The target is the probable chemoreceptor glutamine deamidase CheD.

Target sequence: MSEIRYVRKPEKMKTMGLGSCVGVVVYHQSSGIAGMAHIMLPDSALSRVRPFSPGKYADTAVPELIHVLSDLHGLPLNGLKAKMAGGAEMFKSFSNAQAGSIGKRNVDAVHRQLNQFGIPVVAEDTGDSYGRTIEFDPESGTLMIQTILHGKLLI

Starting minibinder: DDLFFISEEDLRRLYKRFPGSDNKKEVLFEAFKKFAKAFDFDVNDFRDAVDDVDDDDLARFFSSNLPFEGFSSYFSSLFSVFIDRVLRRR

Co-folded model of the target and the binder:
């Protein structure tokens, strides 16, 4: 079960239900090729259950996004950029002070992975306490973020 | 939508059931059980997590004015909290 999708312009990608999950897009503007992952958990070591879905974890989804784009599609790493959204804390009654917010841990984990590959995050809308639906247009490089109470944002 | 780990169709069916449910925690558990099965999680650990949901959180979750997009964000966020909780117990 894969939570990673790839598209070429003019096709767009959409994911909904971003609460504490993080939607991360890695894209190459001039070719109009992009990949998107819907990351649910920060670290695959948290899973002791099999089978293991690499698209669900930041530390496996981000490397796979970059591998497919760079190696299979032949895109240079220095041409790849990222955008991301999500990572909200919507249920404060379940927060564990020592463990922290799962949303924040997801955001931090995605940043760490992208930074390790040298991929800049050129725009983001993360954190807060509201849900998001996102759609990425690889032709324009625009990430549309739709919320219920805070309107629509283009980044 | 390929990137959402529960089909939009299934989630919309759940969205239609929640406001009128007499046993909201049971409906929630049944929905999460489908996802837990796909990822080979222990469904019994899920039962405890669902039973611990605060009544105020349930009231927000089942708000009659919540649009589907809001419901989907609450559902996915709650599921992530439960999975993180279950995995940390092990």
């Amino acid at each position: 079960m894969s939570e990673i999708r790839y598209v070429r312009k003019p096709e767009k990608m959409k994911t909904m239900g971003l609460g504490s999950c993080v939607g991360v897009v890695v894209y190459h503007q001039s070719s109009g090729i992009a990949g998107m992952a819907h990351i649910m958990l920060p670290d695959s070591a948290l899973s002791r259950v099999r089978p293991f879905s690499p698209g669900k974890y930041a530390d496996t989804a981000v490397p796979e996004l970059i591998h497919v784009l760079s190696d299979l599609h032949g895109l240079p790493l220095n041409g790849l950029k990222a955008k991301m959204a999500g990572g909200a804390e919507m249920f404060k009654s379940f927060s564990n002070a020592q463990a922290g917010s799962i949303g924040k841990r997801n955001v931090d984990a995605v940043h760490r992975q992208l930074n390790q590959f040298g991929i800049p995050v050129v725009a983001e809308d993360t954190g807060d306490s509201y849900g998001r639906t996102i759609e990425f247009d690889p032709e324009s490089g625009t990430l549309m973020i739709q919320t219920i109470l805070h309107g629509k944002l283009l980044i | 939508d390929d990137l959402f780990f529960i089909s939009e169709e299934d989630l919309r069916r759940l969205y239609k059931r929640f406001p009128g449910s007499d046993n909201k925690k049971e409906v929630l558990f049944e929905a999460f059980k489908k996802f837990a099965k796909a990822f080979d999680f222990d469904v019994n650990d899920f039962r405890d997590a669902v039973d611990d949901v605060d009544d105020d959180d349930l009231a927000r979750f089942f708000s009659s004015n919540l649009p589907f997009e809001g419901f989907s964000s609450y559902f996915s966020s709650l599921f992530s909290v439960f999975i993180d909780r279950v995995l940390r117990r092990r």

All structures and outcomes here are computed, not measured, with each effect judged by comparing predicted interfaces.

The first step changes binder Asp1 to His and Asp57 to Gln, and predicted affinity stays about level. Gln57 keeps the aspartate's hydrogen bond to target Ser93 but stops resting against target Phe91. Binder Phe61 now meets that ring, which may compensate, while position 1 only grazes CheD either way. The starting design remains the running best.

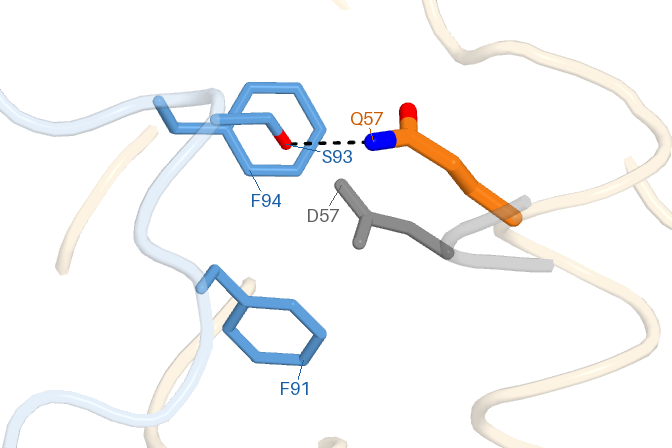
Asp57 to Gln near target Phe91, Ser93 and Phe94, with the old side chain gray, the new one orange and target residues blue. Each close-up shows one of several predicted models, with close polar atoms joined by dashes; the text counts only contacts that most of the models share.

Next come Glu8 to Arg, Val53 to Ile and Val81 to Ile, which together outperform the start in silico. Val81 touched target Phe94, and the larger isoleucine reaches target Phe91 as well, plausibly burying more of this aromatic patch. Binder positions 8 and 53 keep their respective target partners, Met16 and Phe94. No edit can be credited alone, and all three are carried forward.

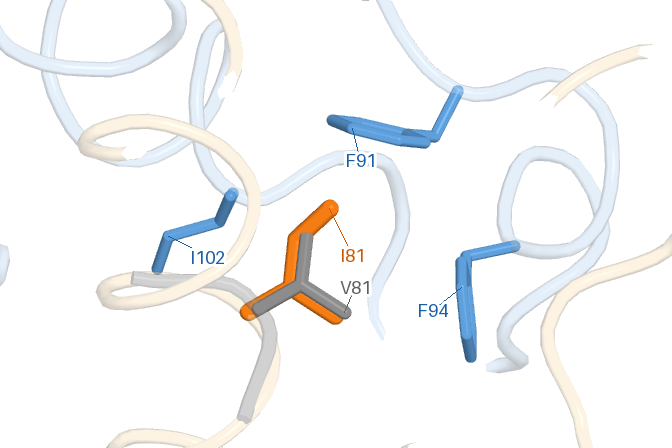
Val81 to Ile beside target Phe91, Phe94 and Ile102.

With Phe4 to Gln and Asp57 to His, predicted affinity falls sharply. Phe4 lay against target Cys21, His38, Met40 and Lys56, of which glutamine retains only His38. His57 still bonds to target Ser93 but lacks the aspartate's hydrogen bonds to the backbone of target Lys92 and Ser93. A carboxylate suits backbone amides, so either edit could be costly. Neither is kept.

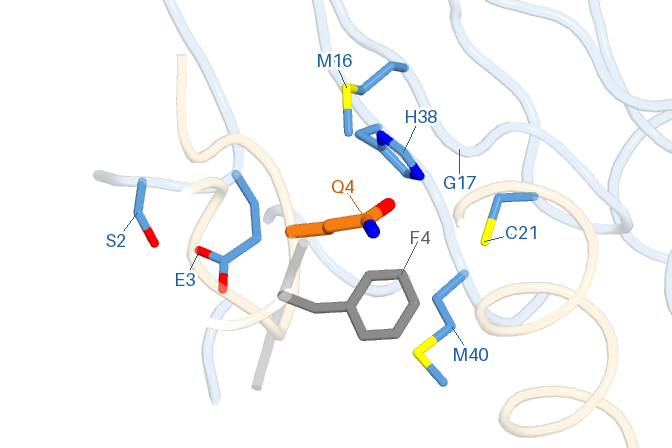
Phe4 to Gln among target residues including Cys21, His38 and Met40.

Changing Ala49 to Leu and Ser72 to Ala is computed to be favorable, giving a new running best. Before and after, position 49 only brushes target Phe94, and position 72 target Met16 and Gly17, so their own contacts do not explain the gain. It may be indirect, as binder Phe5 now meets target Met40 and binder Arg85 meets target Phe94.

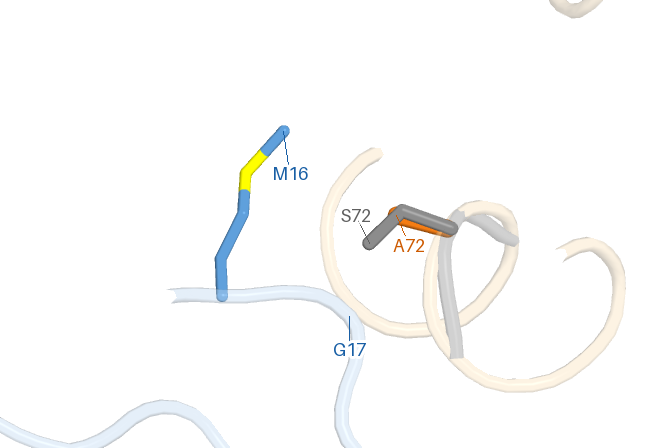
Ser72 to Ala next to target Met16 and Gly17.

Pairing Phe4 to Gln with Glu69 to His scores below the running best. Gln4 leaves target Gly17 and His38 to lie against target Phe52 and hydrogen-bond with Ser53 beside it, while His69 picks up target Gln146. The new contacts may be a poor exchange for the old ones, and both edits are dropped.

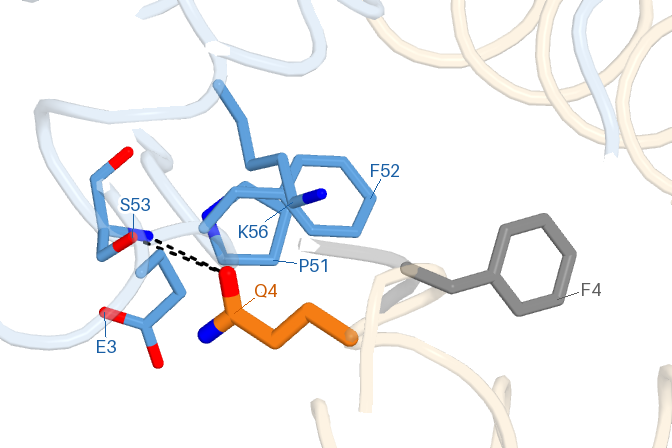
Phe4 to Gln near target Phe52 and Ser53, with the old binder laid onto the new pose.

Asp1 to Asn and Phe41 to Tyr make the design less likely to bind, by the model, and are set aside. Neutral asparagine gives up the aspartate's salt bridge to target Arg5, a plausible cost. Tyr41 loses the phenylalanine's contact with target Pro51, though this step cannot separate the two effects.

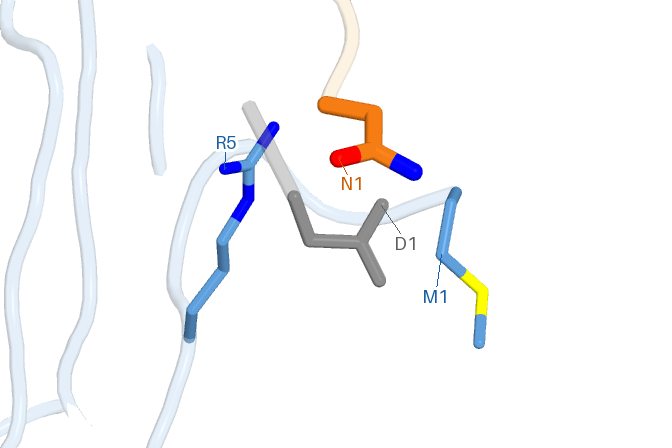
Asp1 to Asn beside target Met1 and Arg5.

A step combining Leu3 to Ala, Arg8 to Lys and Leu49 to His underperforms in silico. Leu3 nestled among target Ile4, Arg5, Thr15 and Met36, whereas alanine, probably too short, makes no lasting contact. Lys8 draws back from target Met16, and position 49 stays marginal. The running best is unchanged.

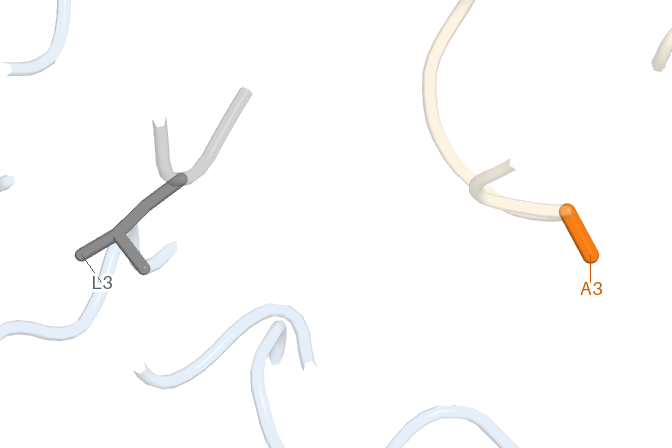
Leu3 to Ala, with the old binder laid onto the new pose and no target residue near enough to draw.

Ser73 to Tyr with Leu87 to Ser is computed to be strongly unfavorable, and neither is retained. Ser73 fitted against target Gly17, Met90 and Gly131 and bonded to the backbone of target Leu18. Tyrosine finds other partners, including target Thr133 and Ile148, but loses Met90 and the backbone bond, suggesting a site suited to a small residue. Ser87 trades target Ser47 and Pro51 for Leu46.

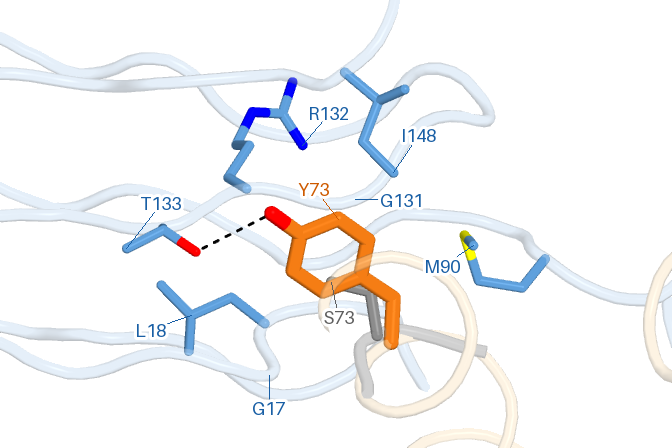
Ser73 to Tyr amid target Gly17, Leu18, Met90, Thr133 and Ile148.

After Leu11 to Glu, Ala49's replacement leucine to Trp, and Asp54 to Tyr, the design scores far below the running best. Trp49 gains firmer contact with target Phe94, but Tyr54 forfeits the aspartate's hydrogen bonds to target Ser93, and Glu11 loses a faint touch on target Met16. The whole binder also shifts, making blame hard to assign. All three edits are discarded.

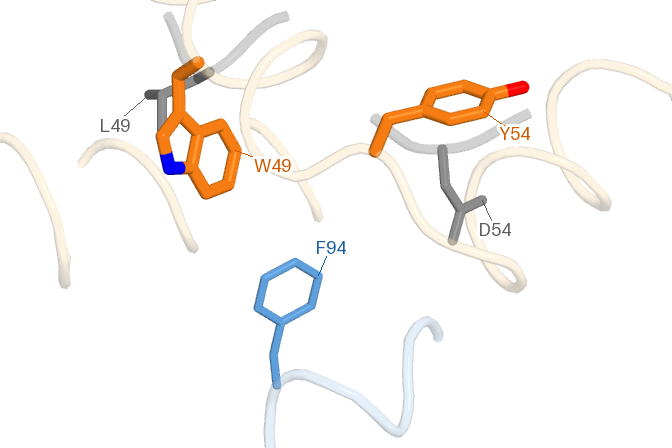
Asp54 to Tyr and Leu49 to Trp with target Phe94, the old binder laid onto the new pose.

Predicted affinity falls steeply with Ala72 to Glu and Ser80 to Gln, so the running best stands. Both old residues merely skimmed CheD. Now Glu72 presses on target Gly17, and Gln80 on target Ser20, Cys21 and Met40, while binder Phe4 loses target Gly17 and His38. The longer polar side chains may crowd this area and displace more useful contacts.

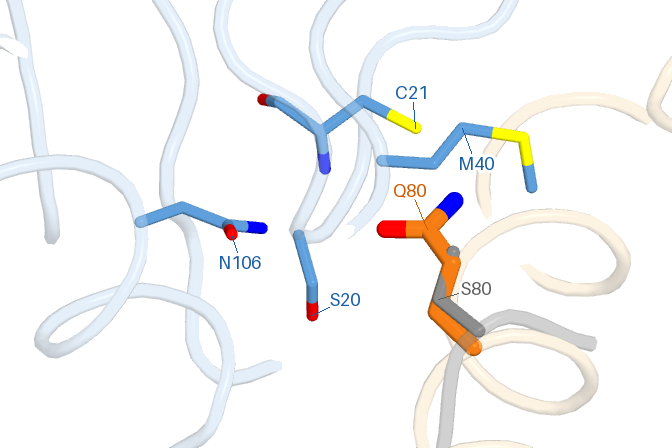
Ser80 to Gln near target Ser20, Cys21 and Met40.

Leu3 to Ile and Phe41 to Val make the design more likely to bind, by the model, and both are adopted. Ile3 keeps target Arg5 and Met36, while its backbone exchanges a hydrogen bond to target Lys56 for bonds to target Lys14, Thr15 and His38. Isoleucine's preference for an extended backbone may help. Val41 lets go of target Pro51, as Tyr41 did, so that contact appears dispensable.

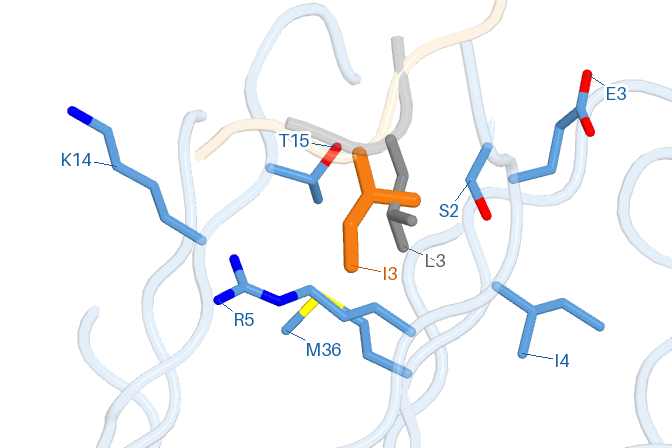
Leu3 to Ile among target Glu3, Arg5, Lys14, Thr15 and Met36.

Ala38 to Ile and Ser76 to Gly leave predicted affinity essentially unchanged and are not carried forward. Position 38 stays at the fringe of target Val49 and Lys56. Glycine loses the serine's hydrogen bond to the backbone of target Gly17, which suggests that this bond contributes little here.

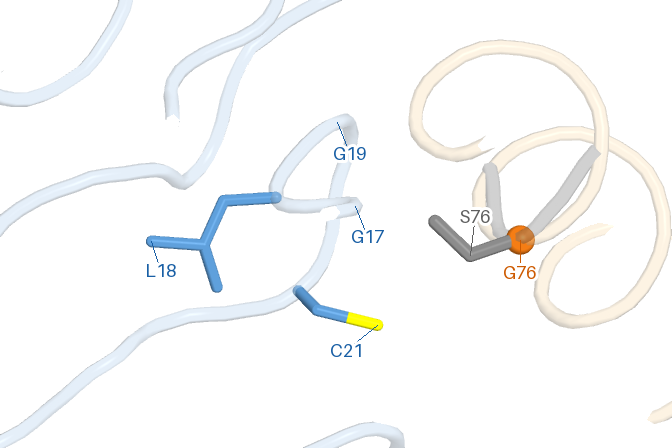
Ser76 to Gly alongside target Gly17, Leu18, Gly19 and Cys21.

Together, Ile6 to Ala, Ser7 to Ala and Leu78 to Phe underperform by a wide margin in silico. Phe78 touches target Phe91 and Phe94 just as leucine did, and the alanines lose only glancing contact with target Met1. However, binder Ile3 loses its backbone bonds to target Thr15 and His38, so the edits may unsettle the binder's N-terminal loop. None is kept.

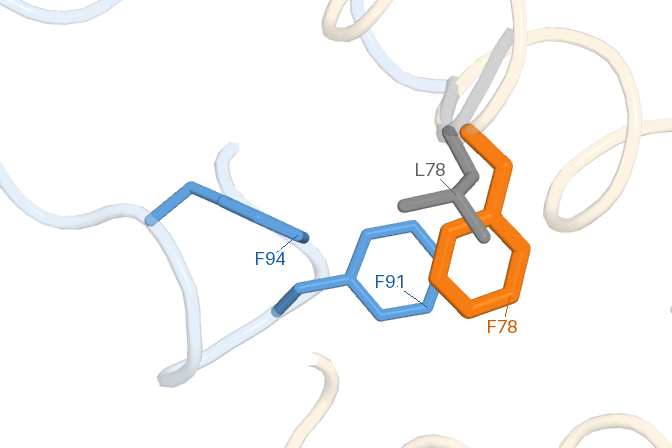
Leu78 to Phe beside target Phe91 and Phe94.

Phe4 to Gly with Ser76 to Asn scores above the running best and replaces it. Glycine sheds the ring's contacts with target Met1, Met16, Gly17 and His38 but keeps the backbone bond to target Ser2. Binder Phe5 now reaches target Cys21 and His38, and binder Ile3 gains target Met13. Perhaps glycine frees its neighbors to settle in a way glutamine did not. Asn76 preserves the bond to target Gly17 and may also contribute.

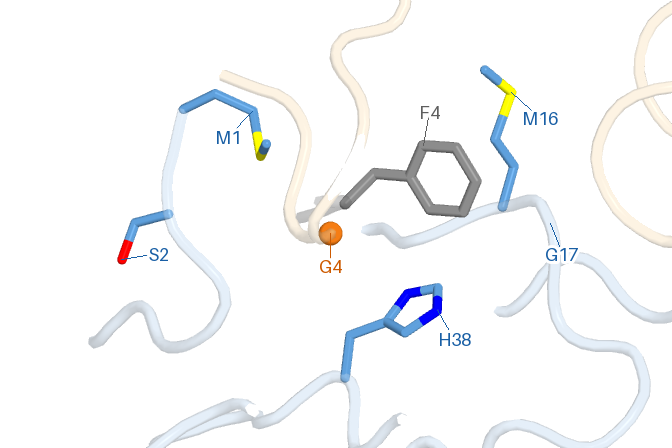
Phe4 to Gly near target Met1, Ser2, Met16, Gly17 and His38.

The combination of Phe5 to Pro, Asp45 to Glu and Phe79 to Leu is computed to be roughly neutral, leaving the running best in place. Pro5 holds target His38 and Met40 but loses Cys21, and Leu79 still meets target Met40. Glu45 forms a salt bridge with target Arg48 where aspartate had no stable partner, so gains and losses may cancel.

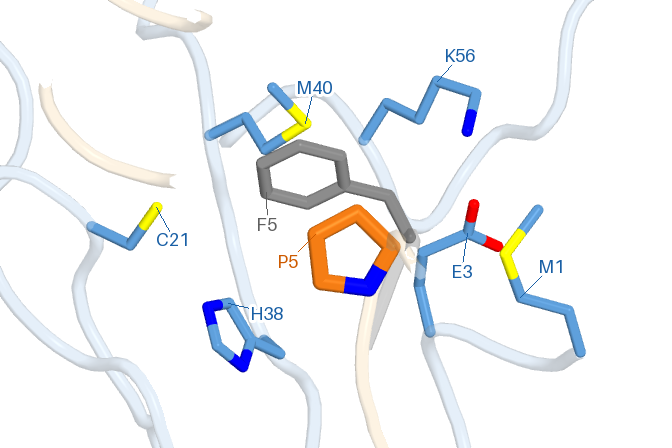
Phe5 to Pro beside target Cys21, His38 and Met40.

The overall best design carries Leu3 to Ile, Phe4 to Gly, Glu8 to Arg, Ala49 to Leu, Val53 to Ile, Ser72 to Ala, Ser76 to Asn and Val81 to Ile. It far outperforms the start in silico, and its interface is predicted with confidence.

Final minibinder: DDIGFISREDLRRLYKRFPGSDNKKEVLFEAFKKFAKAFDVDVNDFRDLVDDIDDDDLARFFSSNLPFEGFASYFNSLFSIFIDRVLRRR

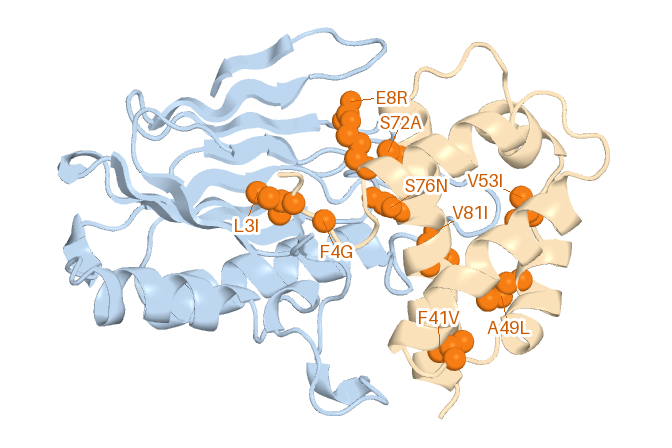
The final complex, with the target pale blue, the binder pale orange and side chains that differ from the start as orange spheres.

Against CheD, the predictions favor a hydrophobic cover for target Phe91 and Phe94, supplied by binder Ile53, Phe61, Tyr74, Leu78, Ile81 and Phe82. Beside it, they favor hydrogen bonds to target Ser93 from binder Asp54 and Asp57, with glutamine tolerated at 57.

In the binder's N-terminal loop, the preferred pattern is aspartate at 1 near target Arg5, a branched hydrophobic residue at 3 against target Met36, and glycine at 4. Phenylalanine at 5 covers target His38 and Met40, where proline also appears acceptable.

Along the binder's last helix, the predictions favor small residues at 72, 73 and 80, facing the target's Met16 to Cys21 loop and Met40. Farther along, binder Asp84 pairs with target Arg105 in both the starting and final designs, though no edit tests it.

Because the edits came in groups, the cautions are inferences. The predictions argue against long or bulky side chains at binder positions 72, 73 and 80, alanine at 3, glutamine at 4 and tyrosine at 54. They also caution against choosing an edit for its new contacts without checking what its neighbors lose.